A valine lay at the heart of this site, flanked by methionine, alanine and leucine on one helix of a helix-turn-helix protein from Burkholderiales. Each effect on binding described here was a computed judgement, drawn from how a model rated the predicted interface, and neither structures nor outcomes were measured.

Target sequence: MDNKNTATQQASARQLIADIKAATGLSEAQIAKRLGISQPTVNRIVNGQGDCKTSTWMAITVLHQQVCLRPAPGNH

Starting design, an 89-residue minibinder: MSEEERNRYFEEMKRIAEELLRELEREGASEEMIETARKLIEAAEKKDQESFYQNLMKFVDLTRKSSSERIDDIFLRLVMVFGELADNQ

Predicted structure:
């Protein structure tokens, strides 16, 4: 598991949150609630400020897969 | 981190993975998803972080097409706890 490049994780997390917002319409506060983290933490990621912890990055990555990468409902 | 702190993470991961398994069974999920949840429990019991990670990633892949909101919520909690273990090493 590669957890040594927090700048890369921050850049990726920022883009993943942007995608989540576009796909769902959720606010930063609502995204924070879904992830179980503080809204200021989400805001820092969106604004490219500070490092992104591996736990935060993993949770964002999984949420992105759950809401952005799955086929649309009724794709059966 | 101390060995006791590390053990507490594995105990929590086991509890959440057991919750995941129960919900998968209740919903009649695929045998692959159920088996992967069993392997998550086993990896947590053995304190095998690498095996746990591999089965987490397999579970993500198995839900690529669809999953329920309940399963998704439980799984997101599990990922966060695993990530916290990884953060503290």
């Amino acid at each position: 598991m590669d957890n040594k490049n927090t700048a890369t994780q921050q850049a990726s997390a920022r883009q993943l949150i942007a995608d989540i917002k576009a796909a769902t319409g959720l606010s930063e506060a609502q995204i924070a609630k879904r992830l179980g983290i503080s809204q200021p933490t989400v805001n820092r990621i969106v604004n490219g400020q500070g490092d992104c912890k591996t736990s935060t990055w993993m949770a964002i990555t999984v949420l992105h897969q759950q809401v952005c990468l799955r086929p649309a409902p009724g794709n059966h | 981190m101390s060995e006791e702190e590390r053990n507490r993470y594995f105990e929590e991961m086991k509890r959440i993975a057991e919750e995941l398994l129960r919900e998968l069974e209740r919903e009649g999920a695929s045998e692959e998803m159920i088996e992967t949840a069993r392997k998550l429990i086993e990896a947590a019991e053995k304190k095998d972080q690498e095996s746990f990670y591999q089965n987490l990633m397999k579970f993500v892949d198995l839900t690529r097409k669809s999953s329920s909101e309940r399963i998704d919520d439980i799984f997101l909690r599990l990922v966060m706890v695993f990530g916290e273990l990884a953060d503290n090493q």

The binder's fourth helix laid F75, L76, V79 and F82 on a nonpolar patch formed by that valine, target V62, with target M58 and A59. At one end, binder D87 hydrogen-bonded to target T54 and S55. At the other, binder V60 and T63, on the third helix, and D72 met target Q65, Q66 and R70. Every replacement was made in the binder, starting from the incumbent, the best design so far.

The first trial, R64I, sharply lowered predicted affinity. The arginine, on the third helix, had only grazed target Q65, R70 and P71, and isoleucine likewise brushed Q65 and R70. However, binder T63 lost a hydrogen bond to target R70, so a branched, nonpolar neighbour may have unsettled this polar edge.

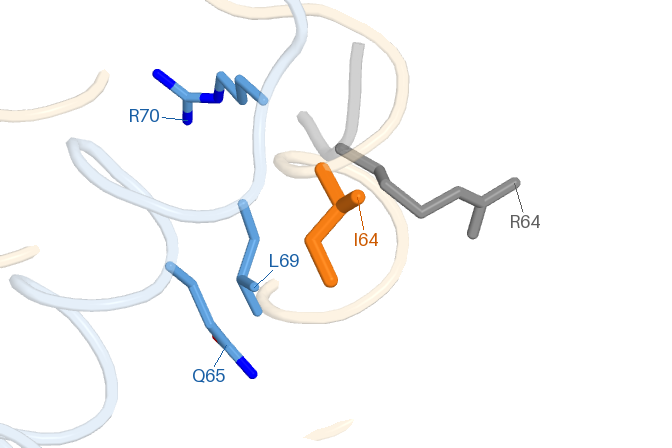
R64I beside target Q65, L69 and R70, with the old side chain gray, the new one orange and target residues blue. Throughout, dashed lines are the polar contacts of just the one model drawn; the text follows the consensus of the predictions, so the two can differ.

With Q49M and F75L together, the design outperformed the incumbent in silico, and both were carried forward. Position 49 gave up a faint contact with target M1, while leucine at 75 rested on target V62 as phenylalanine had. Binder V60 now reached V62 too, and binder T63 traded a hydrogen bond with target R70 for one with Q65. This trial alone could not apportion the credit.

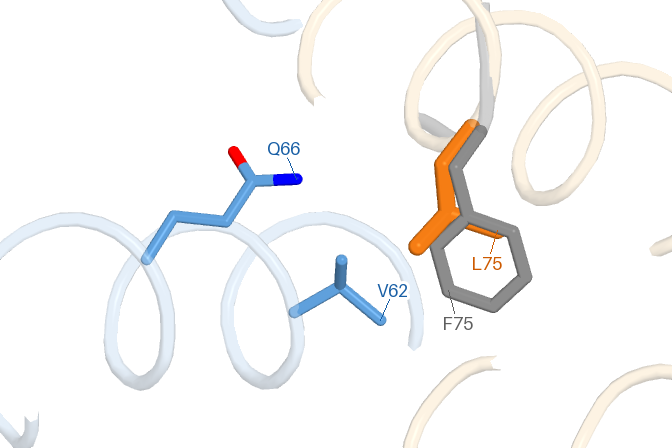
F75L with target V62 and Q66.

L76Q made the binder much less likely to bind, by the model. Leucine had nestled against target A59, V62 and L63, whereas glutamine offered only a hydrogen bond to the A59 backbone. A polar amide was probably poor compensation for nonpolar packing.

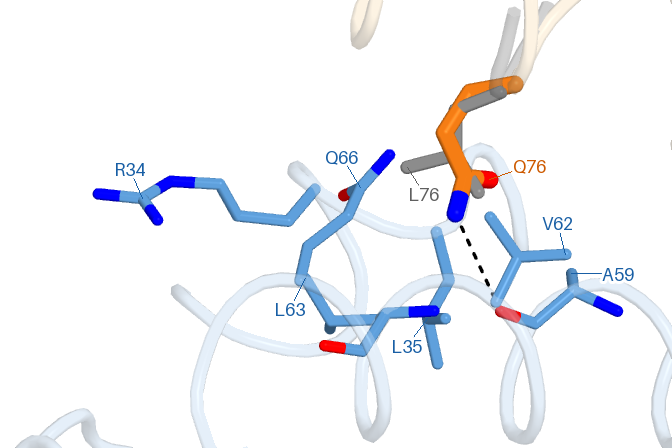
L76Q among target L35, A59, V62 and L63.

Predicted affinity fell steeply with T63S and D87L. The model could not place this variant reliably, so its contacts were unknown. Serine kept a hydroxyl at position 63, but leucine could not supply the hydrogen bonds that the aspartate's side chain had made to target T54 and S55.

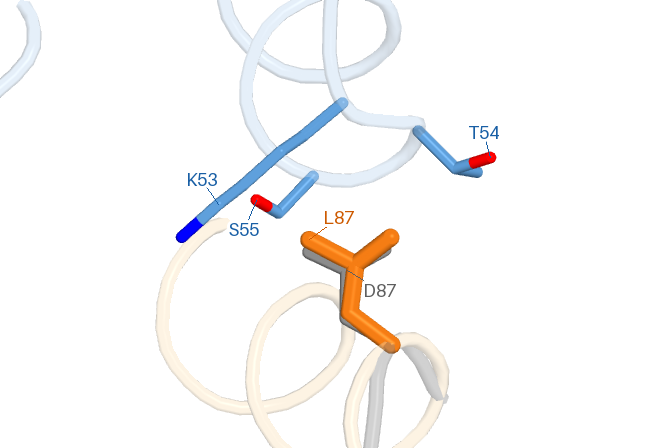
D87L near target K53, T54 and S55, with the variant overlaid on the earlier design's pose.

The pairing of T63Y and D72L underperformed by a wide margin in silico. Both new side chains leaned on target Q66, but the hydrogen bonds from these positions to target Q65, Q66 and R70 vanished, along with the salt bridge from binder D72 to R70. A new salt bridge between binder E69 and target R34 evidently did not make up the loss.

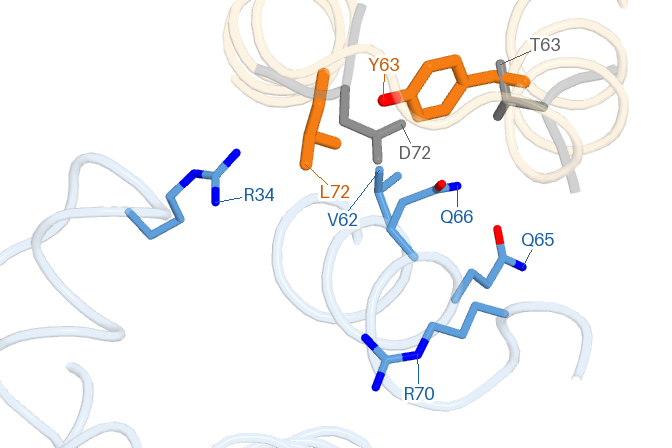
T63Y and D72L with target R34, Q65, Q66 and R70.

D72R with D87E also brought a large fall in predicted affinity. Glutamate retained the hydrogen bonds to target T54 and S55. Arginine, though, gave up the salt bridge to target R70 and put a positive charge near target R34, while binder V60 and T63 lost their hydrogen bonds. The charge reversal was a plausible cause, although it was not tested alone.

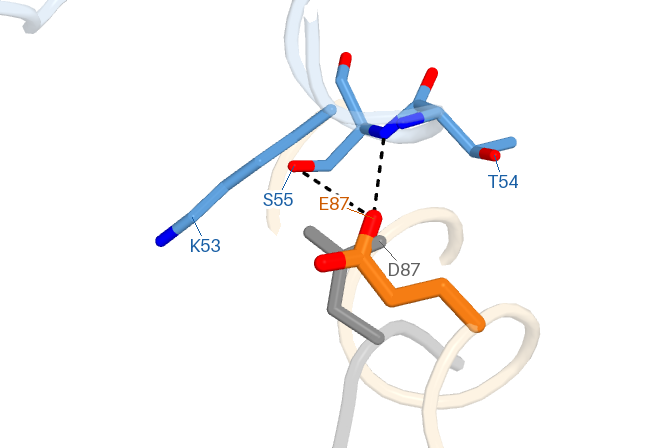
D87E with target K53, T54 and S55.

A variant carrying L76M and D87E was far less likely to bind, by the model. Methionine kept leucine's contacts and added target L35. This time glutamate merely lay against target T54 without hydrogen bonds, and binder V60 and T63 lost theirs to target Q65. The longer acid may have fitted poorly, but methionine could have contributed.

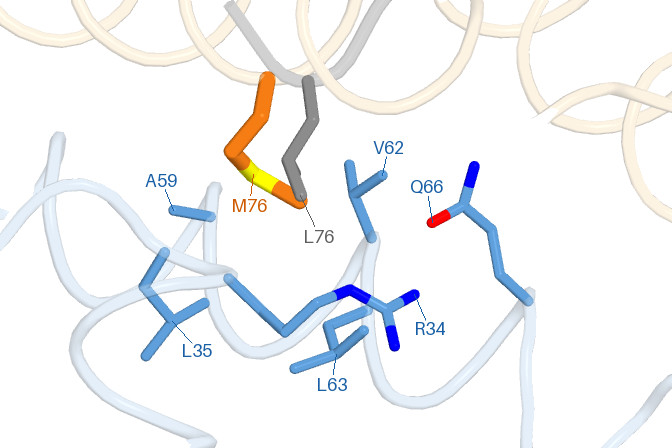
L76M among target L35, A59, V62 and L63.

Combining L75Y and D87H sent predicted affinity far down. No dependable pose emerged. Tyrosine brought bulk and a hydroxyl to a position that had faced target V62, and histidine removed the carboxylate beside target T54 and S55, so either could have been responsible.

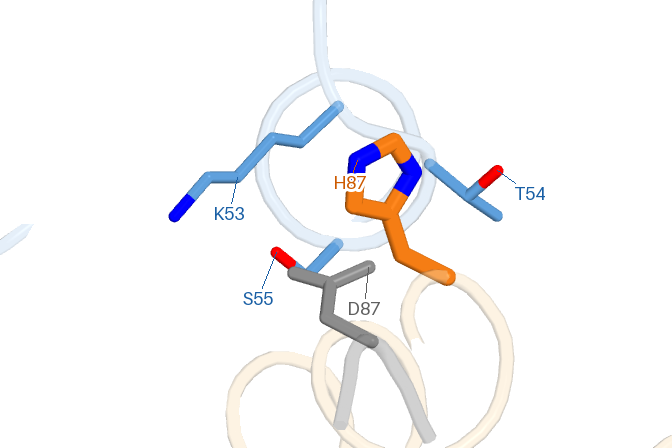
D87H near target K53, T54 and S55.

L75F, which restored the original phenylalanine, underperformed in silico. The ring still touched target V62, but binder V60 lost its contact there and the hydrogen bonds around target Q65 and R70 rearranged. Since binder M49 stayed in place, this supported leucine as a contributor to the earlier gain, perhaps by leaving room for the third helix.

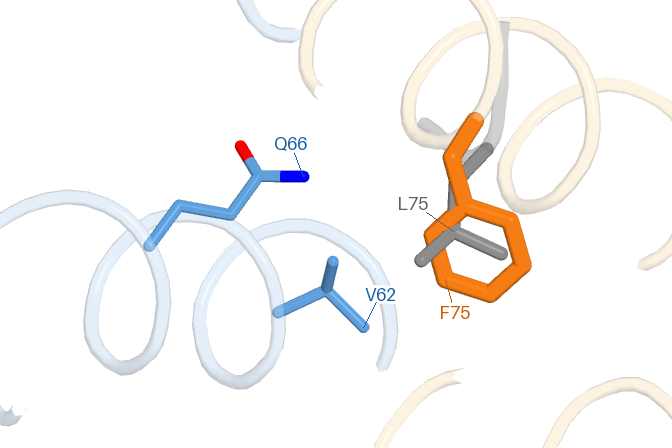
L75F with target V62 and Q66.

S67L and E84D together left the design much less likely to bind, by the model. Binder S67, in a loop, had only skimmed target R70, and leucine found no lasting partner. Either acid at position 84 just brushed target S55. These small contact changes did not explain the result.

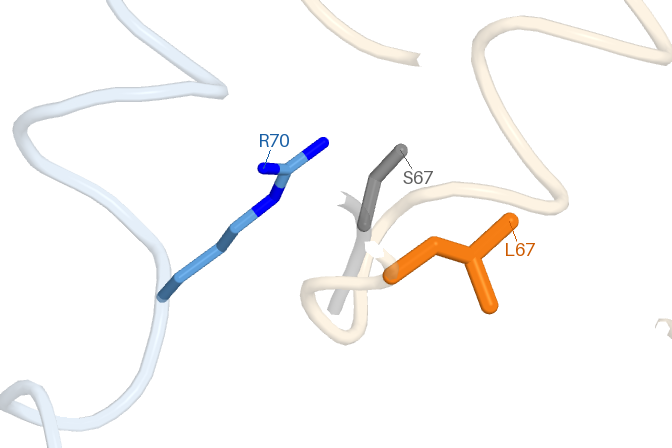
S67L near target R70.

Predicted affinity fell with K65G and E84D. The binder's loop position 65 stayed at the fringe of target R70 and P71, position 84 stayed at the fringe of S55, and binder D87 even gained a hydrogen bond to target T54. Glycine may have loosened the loop, or the shorter acid shared with the previous trial may have been costly.

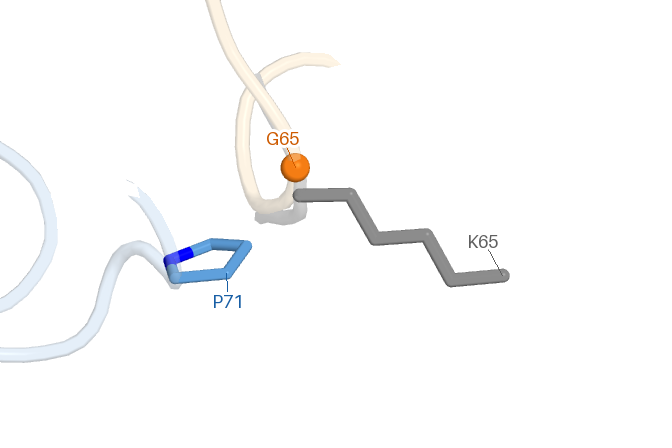
K65G near target P71.

T63S on its own left predicted affinity essentially unchanged, and the incumbent kept its threonine. Serine preserved the backbone hydrogen bond to target R70 but lost the bond to target Q65, which therefore seemed dispensable. This pointed to D87L as the likelier problem in their joint trial.

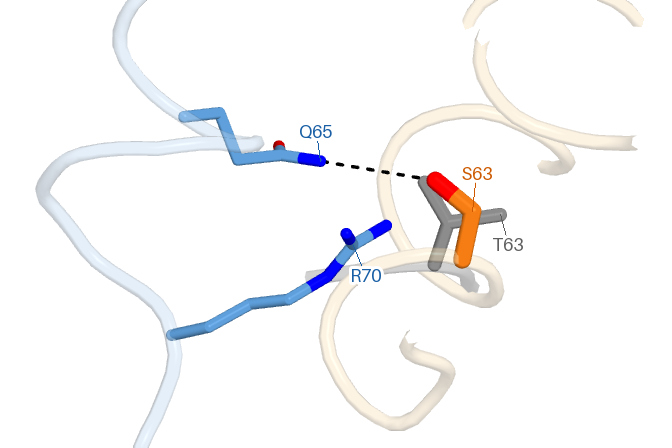
T63S with target Q65 and R70.

L76I raised predicted affinity and entered the incumbent. Isoleucine kept the contacts with target A59, V62 and L63 and added L35 and Q66. It has the same size and nonpolar character as leucine, so its branching nearer the backbone presumably matched this hollow more closely.

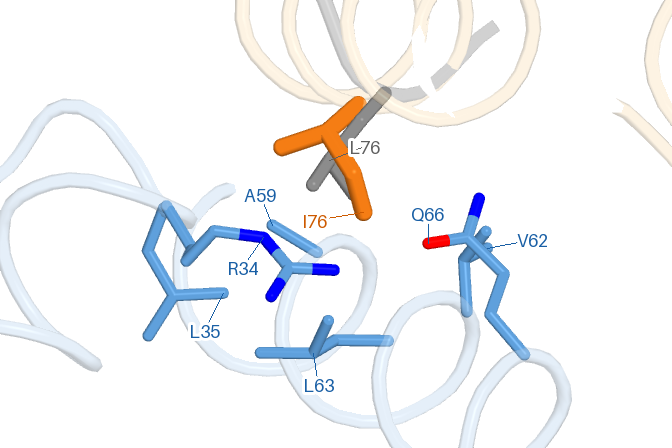
L76I among target L35, A59, V62, L63 and Q66.

The design with D72N and D73K was less likely to bind, by the model. Asparagine preserved the contacts with target Q66 but could not form the salt bridge to R70, and lysine settled against the likewise positive target R34. Binder V60 and T63 also lost hydrogen bonds to target Q65. Removing two acids near these arginines probably cost electrostatic attraction.

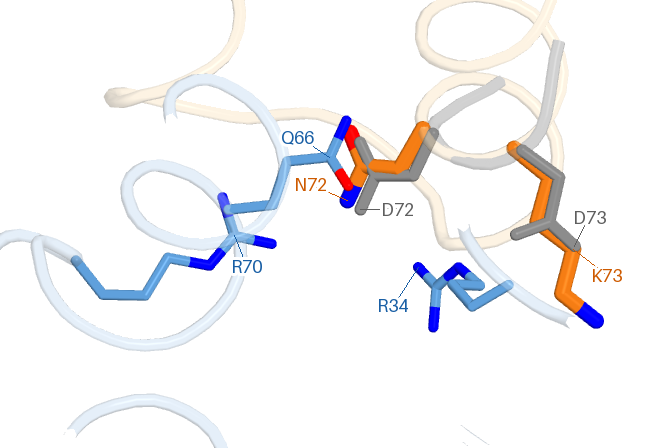
D72N and D73K with target R34, Q66 and R70.

L75F, tried now alongside binder I76, underperformed heavily in silico. Phenylalanine again sat on target V62, while binder V60 lost its hold on V62 and Q65, and binder T63 its bond to Q65. The repeated pattern suggested that the ring crowded the third helix away from the target.

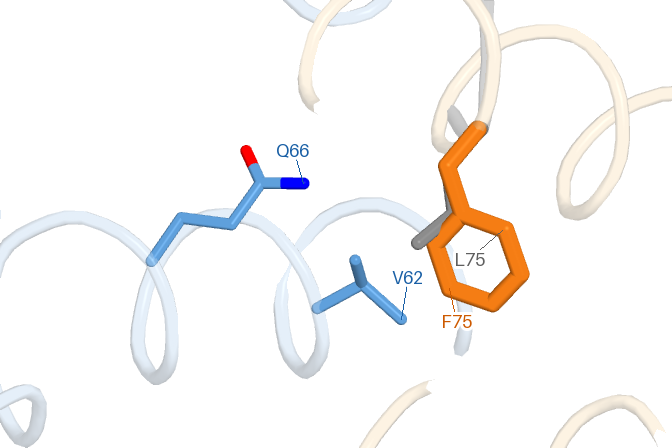
L75F with target V62 and Q66.

V60F with D87V produced a steep drop in predicted affinity. The model found no trustworthy arrangement for the complex. Phenylalanine added bulk where valine had fitted against target V62, and valine at 87 had no polar group for target T54 and S55. Their effects could not be separated.

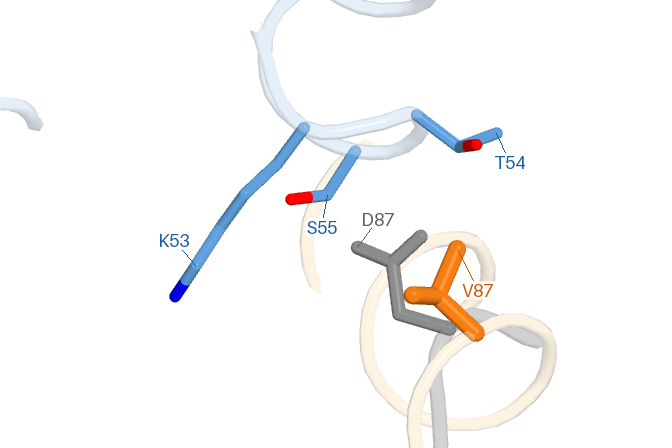
D87V near target K53, T54 and S55, with the variant superposed on the earlier design's pose.

D87W alone made binding far less likely, by the model. Tryptophan lay against target T54 but made none of the aspartate's hydrogen bonds, even as binder E84 gained polar contacts with target K53 and S55. This isolated the importance of position 87. Target T54 and S55 begin a helix, where free backbone NH groups suit a small carboxylate, the likely reason aspartate fitted so well.

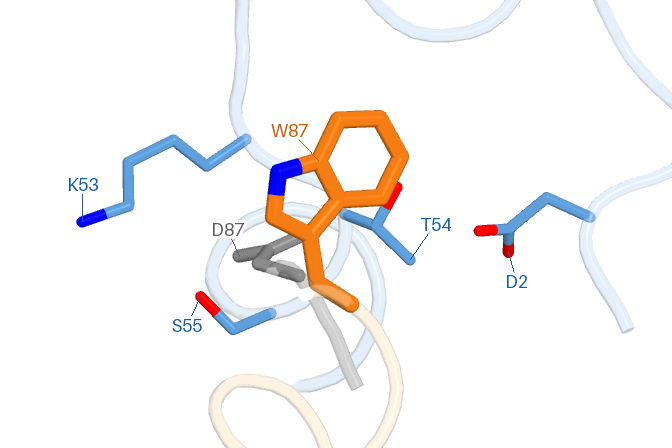
D87W with target K53, T54 and S55.

Predicted affinity rose with R64K and A86L, and both were kept. Lysine rested on target Q65 as arginine had and retained the positive charge. Leucine, late in the fourth helix, just reached target M58, where alanine had made no steady contact. The contacts did little to explain the gain, and neither replacement was tested alone.

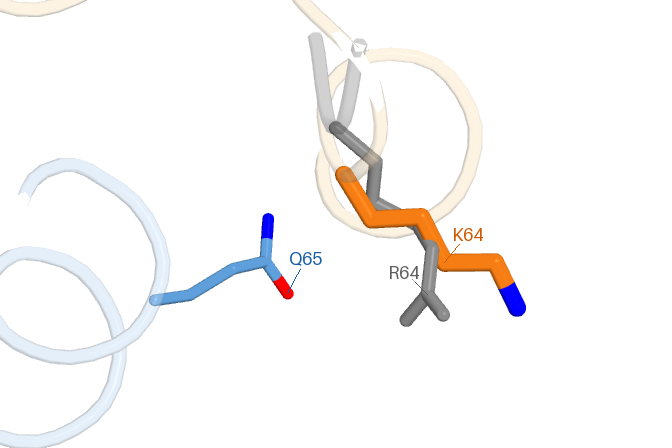
R64K beside target Q65.

That design was the best overall. Carrying Q49M, R64K, F75L, L76I and A86L, it far outperformed the start in silico and had a confidently predicted interface.

Final design: MSEEERNRYFEEMKRIAEELLRELEREGASEEMIETARKLIEAAEKKDMESFYQNLMKFVDLTKKSSSERIDDILIRLVMVFGELLDNQ

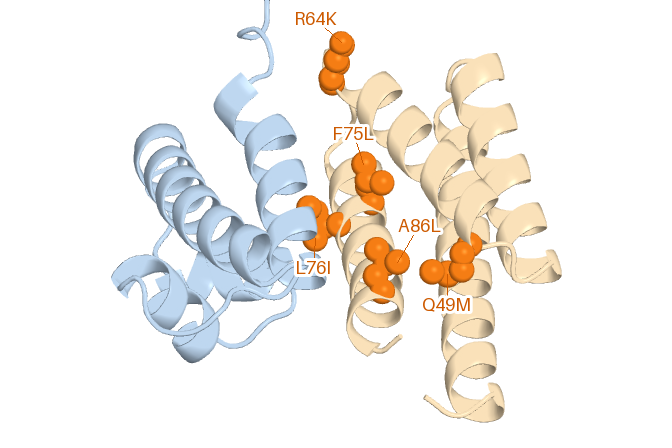
The final complex, with the target pale blue, the binder pale orange and side chains that differ from the start as orange spheres.

The predictions favored a closely fitted nonpolar centre with a polar anchor at each end. In the centre, they preferred leucine to phenylalanine at binder position 75, against target V62, and isoleucine at 76, against target L35, V62 and L63. Binder V60, V79, M80 and F82 completed the packing, though none was varied alone.

One anchor was binder D87, hydrogen-bonded to target T54 and S55, and every variant that replaced it fared much worse. The other was binder D72, paired with target R70 and supported by threonine or serine at binder position 63, although D72 was only ever changed alongside another residue. Binder position 64 did best with a long, basic side chain. The predictions argued against an aromatic ring at 75, a polar amide at 76, isoleucine at 64, loss of either aspartate and, more tentatively, added positive charge near target R34.